Mutating a nanobody against a Bacteroidales SMI1/KNR4 family protein

The target was an SMI1/KNR4 family protein from Bacteroidales: MTVEDFINKAKNQDSRNFFEPYTGDISSVPSGIVELYRKANPINVEIDTRKFGSIHFYPLEDLENLKNDYSFMPKDSFIFASNNGDPIFIENSRFYITYESRFNPEQLSDSFESFLDYIKIK

The starting binder was a nanobody (VHH): QVQLQESGGGLVQAGGSLRLSCAASGQTSILRNMGWFRQAPGKEREFVALIRLDSGNAYYADSVQGRFTISRDNAETTVYLQMNSLKPEDTAVYYCAAIRPSRPGPFDDNLYWGQGTQVTVSS

Structure prediction before any mutation:
């Protein structure tokens, strides 16, 4: 699933889902997800999925403050989404989730496009 | 806690104009965006316009682009929606919305809503 396909599915699920291109500094964003923010920074986005139920996607400008809610996570983890409060993150170009406020990651995918396929967006 | 109060709704003929206002009160310093959503009978709420409070950057739904203008009052936490060239399909309850920086959990927890103001566009 491409970024454009993701945007279209998100808008069709809920008209409150909103995206805008990010125009600020992206130099610290992992290459595996940077194209999302360049094209379609999720401002107010929650996606209904068959595999996880609802997944909240965070705007890039909120991610630094978000780390304060996930102090159990390694500092170099790039948290970009959550499922029911559980952080979804990228580390070493791979996509993970961890549960119960513990760092015990479960790998979800090897790329952002395959992550979007894996979660089974309705 | 943030509270939002809309005003300026009413009945107008097609092709006419209305200006909506939304005043925020309470802990308004936490707000990042303010804007407008609308809900027609039997439909879900849909995005209309949003403005960033710090920069004034504005964003519009395709259906209102070029006809509606969102603006903010720099001295107050108040936003306005100027609606020009109104069409019958713009008939809806218009809700003011405010967005804070996101936190873990449902995205509804980052949203504040007003009570709504009715806009009716007659042919």

The site on the target included a loop from D14 to N17, strand and loop residues such as F18, E20, I43, N44, H56 and Y58, and an acidic helical region bearing E61, D62 and D69. The nanobody met it with all three complementarity-determining regions (CDRs) and part of its framework. Numbering here is sequential along each chain and follows no antibody scheme.

All structures and binding effects described here were predicted, not measured. Each step was made on, and compared with, the best design so far, called the template.

Step 1 was R32->H + L111->N, in CDR1 and CDR3. The pair appeared to disfavor predicted binding and was dropped. In the template, R32 formed a salt bridge with target D62, and L111 rested against target N44. The variant could not be placed reliably on the target, so loss of those contacts was only a possible cause.

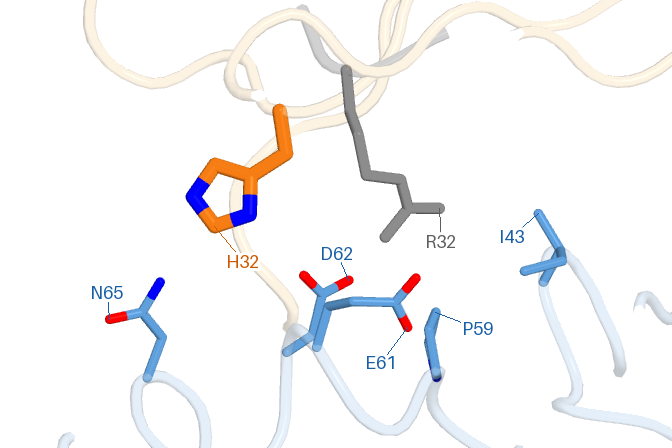
R32->H near target I43, P59, E61, D62 and N65, with the old side chain gray, the new one orange and target residues blue. Only one of the repeated predictions is pictured each time, with dashes for its possible hydrogen bonds; a bond that most other predictions lack is treated as absent in the text.

Step 2 introduced N33->Y in CDR1. Predicted affinity improved, and the variant became the template. The asparagine had only grazed target I43, whereas the tyrosine lay against both I43 and E20 and hydrogen-bonded to E20. Its longer reach probably explained the gain. Elsewhere, binder R32 gained a salt bridge with target E61, while binder S102 lost some contact with target D62.

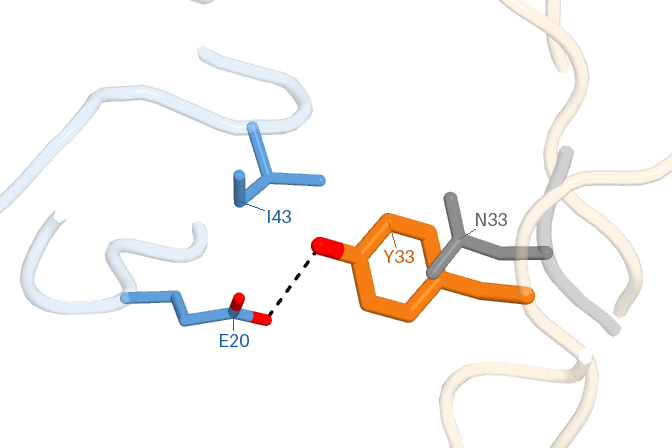
N33->Y beside target E20 and I43.

In step 3, modelled engagement of the target by the R103->T + P104->N variant waned sharply, and the template stood. Of these CDR3 residues, R103 had made little contact, but P104 had nestled against target L66, D69 and Y70. Losing the rigid, nonpolar proline may have cost both packing and loop shape, although no dependable model of the complex emerged to show this.

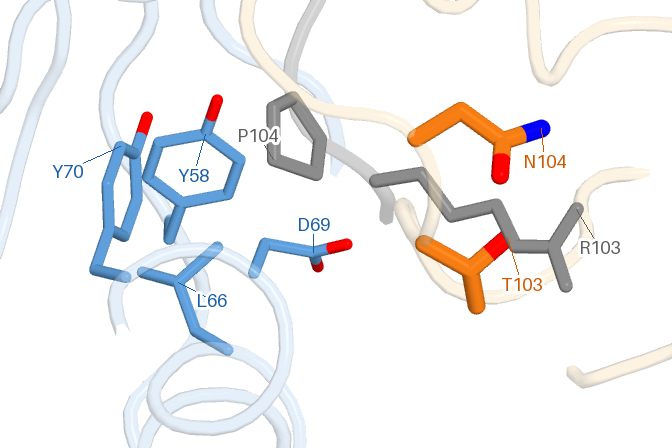
R103->T + P104->N, laid onto the template's pose, with target Y58, L66, D69 and Y70.

Once P101->V + F107->R was made in CDR3 at step 4, the predicted interaction was greatly strengthened, and both mutations were kept. F107 had lain against target R16, N44, V45 and E46. The arginine retained most of that packing and added a salt bridge with target D14 and hydrogen bonds to N17 and the N44 backbone. These apparently outweighed its closeness to the positive target R16. Binder S102 also recovered its contacts with target D62. Position 101 only brushed D62 before and after, so R107 was the likelier contributor, though it was not tested alone.

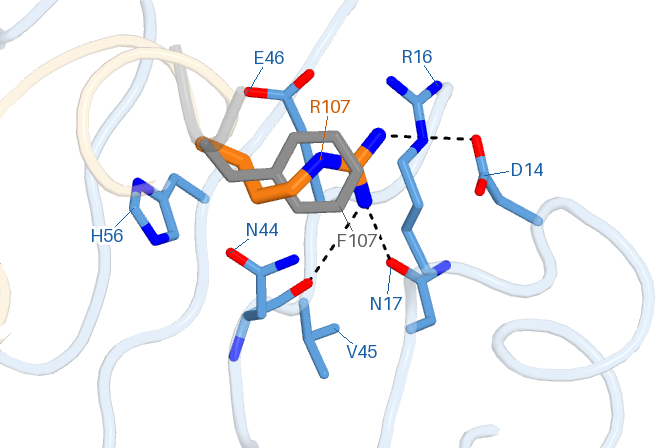
F107->R among target D14, R16, N17, N44, E46 and H56.

Step 5 tried S102->K in CDR3. Computed affinity was far lower than the template's, so the serine stayed. The lysine kept the backbone hydrogen bond to target D62 and gained a hydrogen bond to target N44, but the serine's side-chain bond to D62 vanished, and no salt bridge replaced it. A short hydroxyl seemed to fit here better than a long cation, even beside an acid.

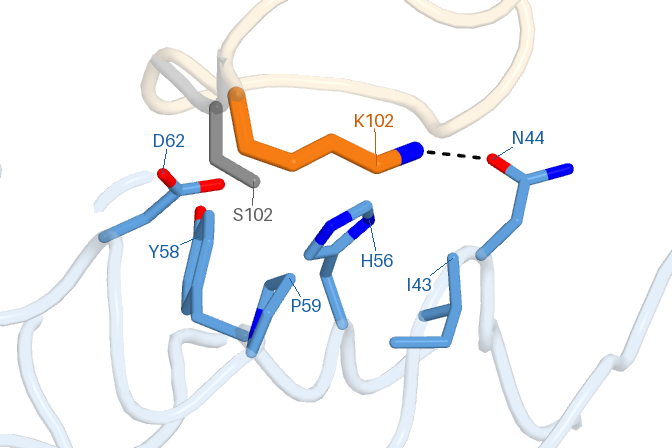
S102->K with target N44, Y58, P59 and D62.

Taken together, Y33->M + L111->Y in step 6 appeared to favor predicted binding, giving a new template. The methionine gave up the hydrogen bond to target E20 and settled against the hydrophobic F18 and I43. Binder L111 had by then been leaning on target R16, whereas the tyrosine lay against N44 and hydrogen-bonded to it. Either change could have offset the loss of the salt bridge between binder R32 and target E61, and the approach of binder D54 to that same acid.

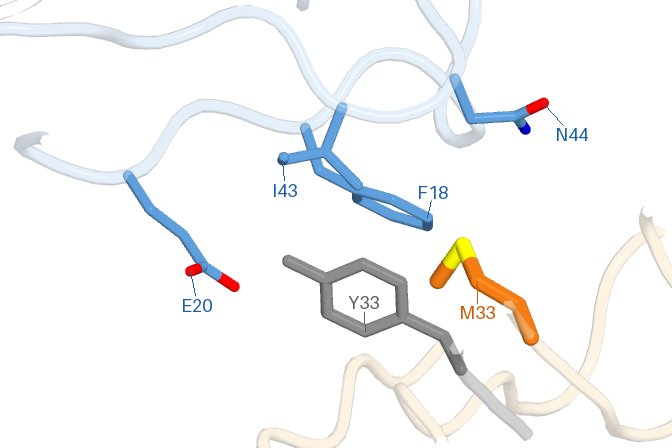
Y33->M with target F18, E20, I43 and N44.

Step 7 introduced R52->K + R107->D, in CDR2 and CDR3. Predicted affinity worsened greatly, and neither was kept. The lysine preserved the salt bridges with target E20 and E61. The aspartate, however, lost the bonds to target D14, N17 and N44 and put a negative charge beside E46. The charge reversal at 107 was therefore the more plausible cause.

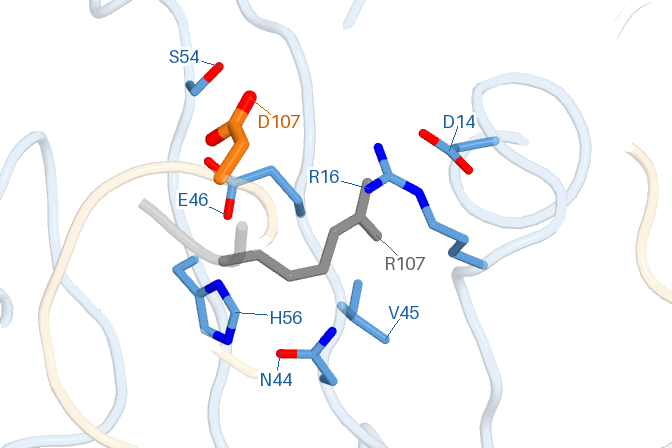
R107->D with target D14, R16, N44, E46 and H56.

In step 8, computed engagement by the R52->N + N110->A variant fell steeply, leaving the template unchanged. Shorter and uncharged, N52 scarcely reached target E20 and bridged to neither E20 nor E61. Binder N110 had only skimmed target H56, and the alanine made no lasting contact, which pointed to the lost salt bridges as the main cost.

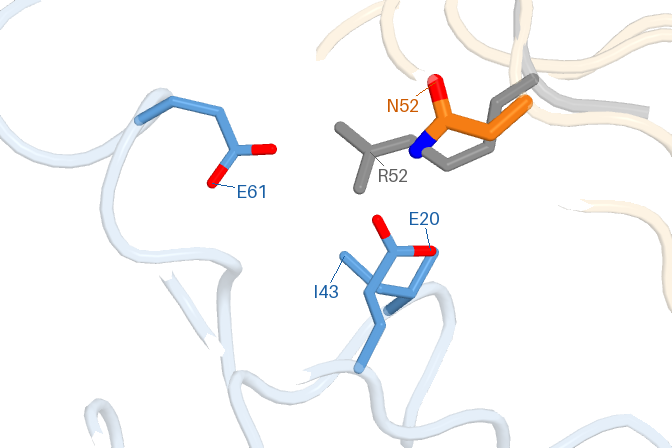
R52->N with target E20, I43 and E61.

Once Y59->K + S102->Y was made in step 9, the modelled interaction was severely undermined, and the pair was discarded. In CDR2, the lysine still touched target F18 but lost the tyrosine's packing and hydrogen bond with E20, despite its complementary charge. Y102 reached target N44, H56 and Y58 but let go of D62. As in step 5, new contacts from a larger residue did not seem to replace the serine's.

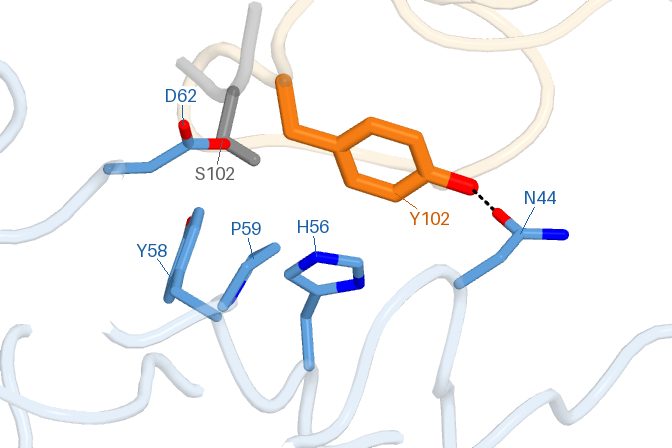
S102->Y with target N44, H56, Y58, P59 and D62.

Step 10 combined S102->K + N110->V. Expected affinity was much lower than that of the template, which was retained. This time the lysine lay against target H56 and Y58 with no bond to D62, and V110 found no stable partner. Binder G105 also lost its backbone hydrogen bonds to target H56 and Y58. This suggested a disturbed CDR3, which a new salt bridge from binder R103 to target D69 did not rescue.

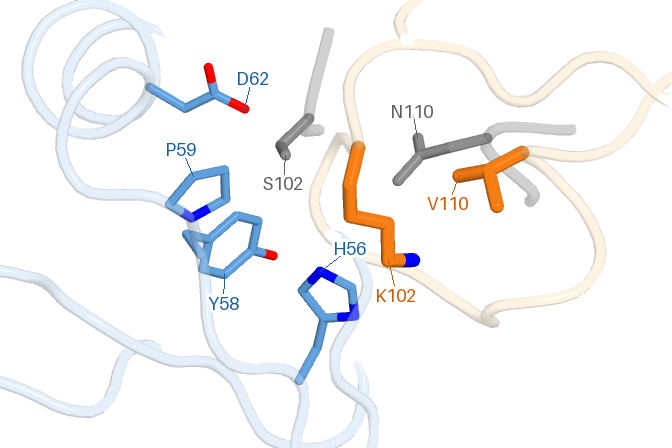
S102->K + N110->V with target H56, Y58, P59 and D62.

As a pair, the CDR3 mutations I99->M + Y111->R in step 11 were predicted to disfavor binding strongly and were set aside. Position 99 made only marginal contact in either form. R111 hydrogen-bonded to the backbone of target R16 and I43 but abandoned N44, while framework F47 lost its packing against target S15 and R16. The new bonds apparently did not repay the lost aromatic contacts.

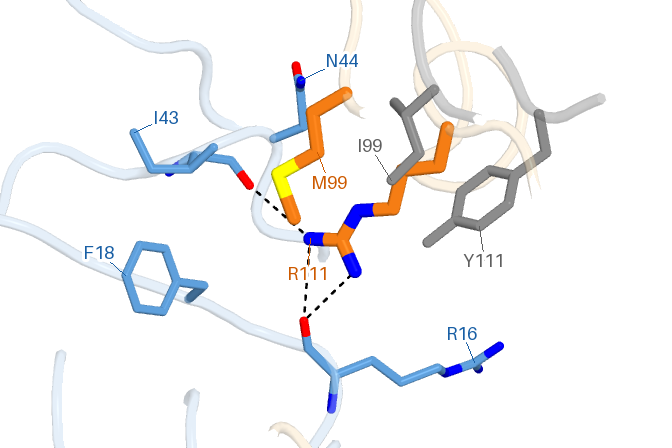
I99->M + Y111->R with target R16, F18, I43 and N44.

Step 12 introduced Y59->I + R103->F. Computed affinity worsened markedly, and the template stood. Isoleucine maintained contact with target F18 but, lacking the ring and hydroxyl, no longer engaged E20. Position 103 stayed at the fringe of the interface, and binder M33 slipped off target I43. As in step 9, losing the tyrosine's hold on E20 was a plausible cost, though not one tested separately.

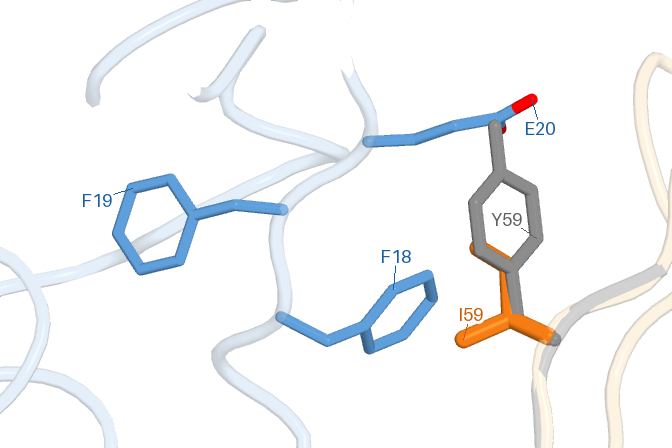
Y59->I with target F18, F19 and E20, the old binder laid onto the new pose.

In step 13, predicted engagement by the R107->Y + D108->T variant waned greatly, and both mutations were rejected. Binder R107 and D108 had paired with the opposite charges of target D14 and R16, respectively. The tyrosine made no persistent contact, and the threonine turned to target H56. Removing both charges probably released this part of CDR3 from the target loop.

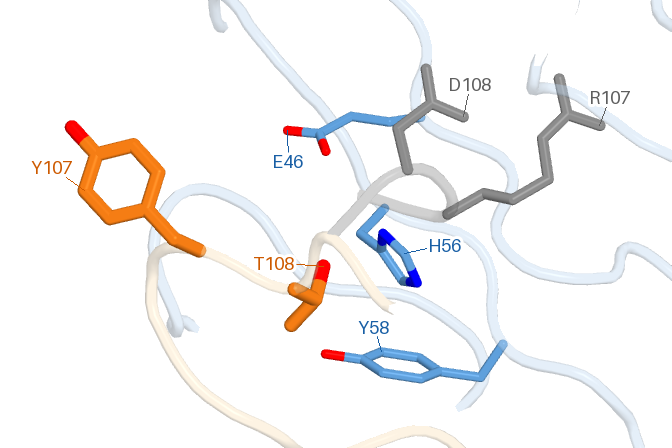
R107->Y + D108->T with target E46, H56 and Y58, the old binder laid onto the new pose.

Once R52->N + R103->W was made in step 14, the computed interaction was much weakened, so neither was carried forward. N52 managed a hydrogen bond to target E20, but the salt bridges were gone, as was the bond from binder N57 to E20. The tryptophan, for all its size, hardly met target Y58 and seemed to offer little in return.

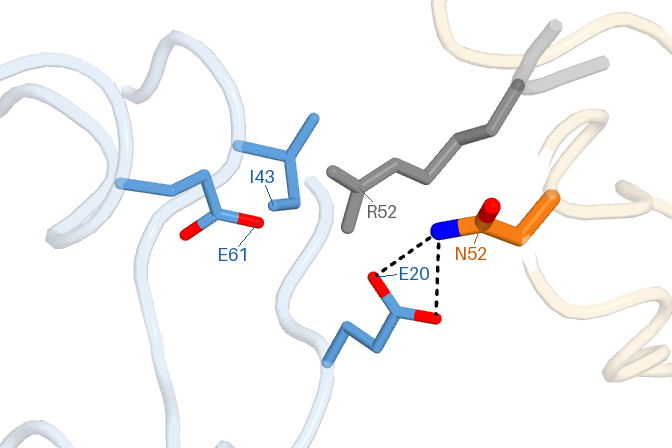
R52->N beside target E20, I43 and E61.

Step 15 tried R52->M + I99->L. Modelled affinity was far below that of the template, which remained in place. M52 rested on target I43 and L99 on target N44, but the salt bridges from position 52 to target E20 and E61 were again missing. Nonpolar packing appeared to be a poor substitute for a positive charge between two acids.

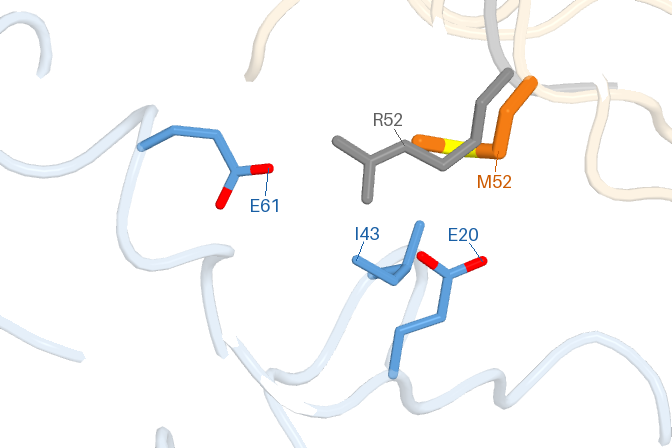
R52->M with target E20, I43 and E61.

The best design was the template from step 6, which carried N33->M + P101->V + F107->R + L111->Y and was predicted to bind far better than the starting nanobody: QVQLQESGGGLVQAGGSLRLSCAASGQTSILRMMGWFRQAPGKEREFVALIRLDSGNAYYADSVQGRFTISRDNAETTVYLQMNSLKPEDTAVYYCAAIRVSRPGPRDDNYYWGQGTQVTVSS

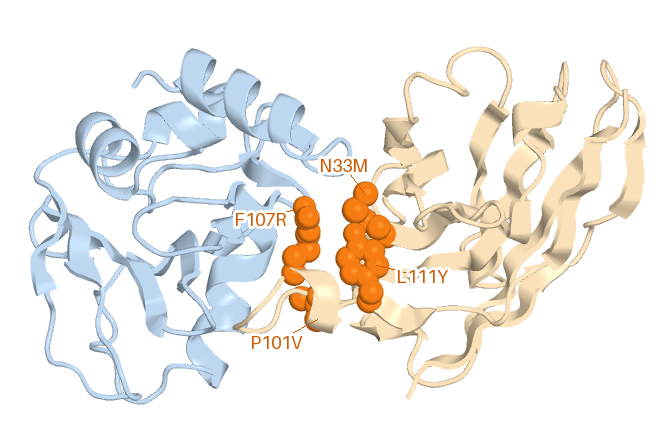
The final complex, with the target pale blue, the binder pale orange and side chains that differ from the start as orange spheres.

For this target, the predictions favored charges matched to local partners: binder R107 reaching target D14 while hydrogen-bonding to N17 and N44, binder D108 facing target R16, and binder R52 between target E20 and E61. They also favored a small hydroxyl residue at 102 for target D62, and tyrosines at 59 and 111 that could both pack and hydrogen-bond, at target E20 and N44 respectively. Nonpolar M33, F47 and L50 of the binder covered target F18, while its P104 and G105 seated CDR3 against target L66, Y70, H56 and Y58.

The predictions argued against long or bulky residues at 102, neutral ones at 52, an acid at 107, and replacement of Y59, P104 or the R107 and D108 pair. Apart from N33->Y and S102->K, mutations were only tried in pairs, so most of these preferences remained inferences from the modelled contacts.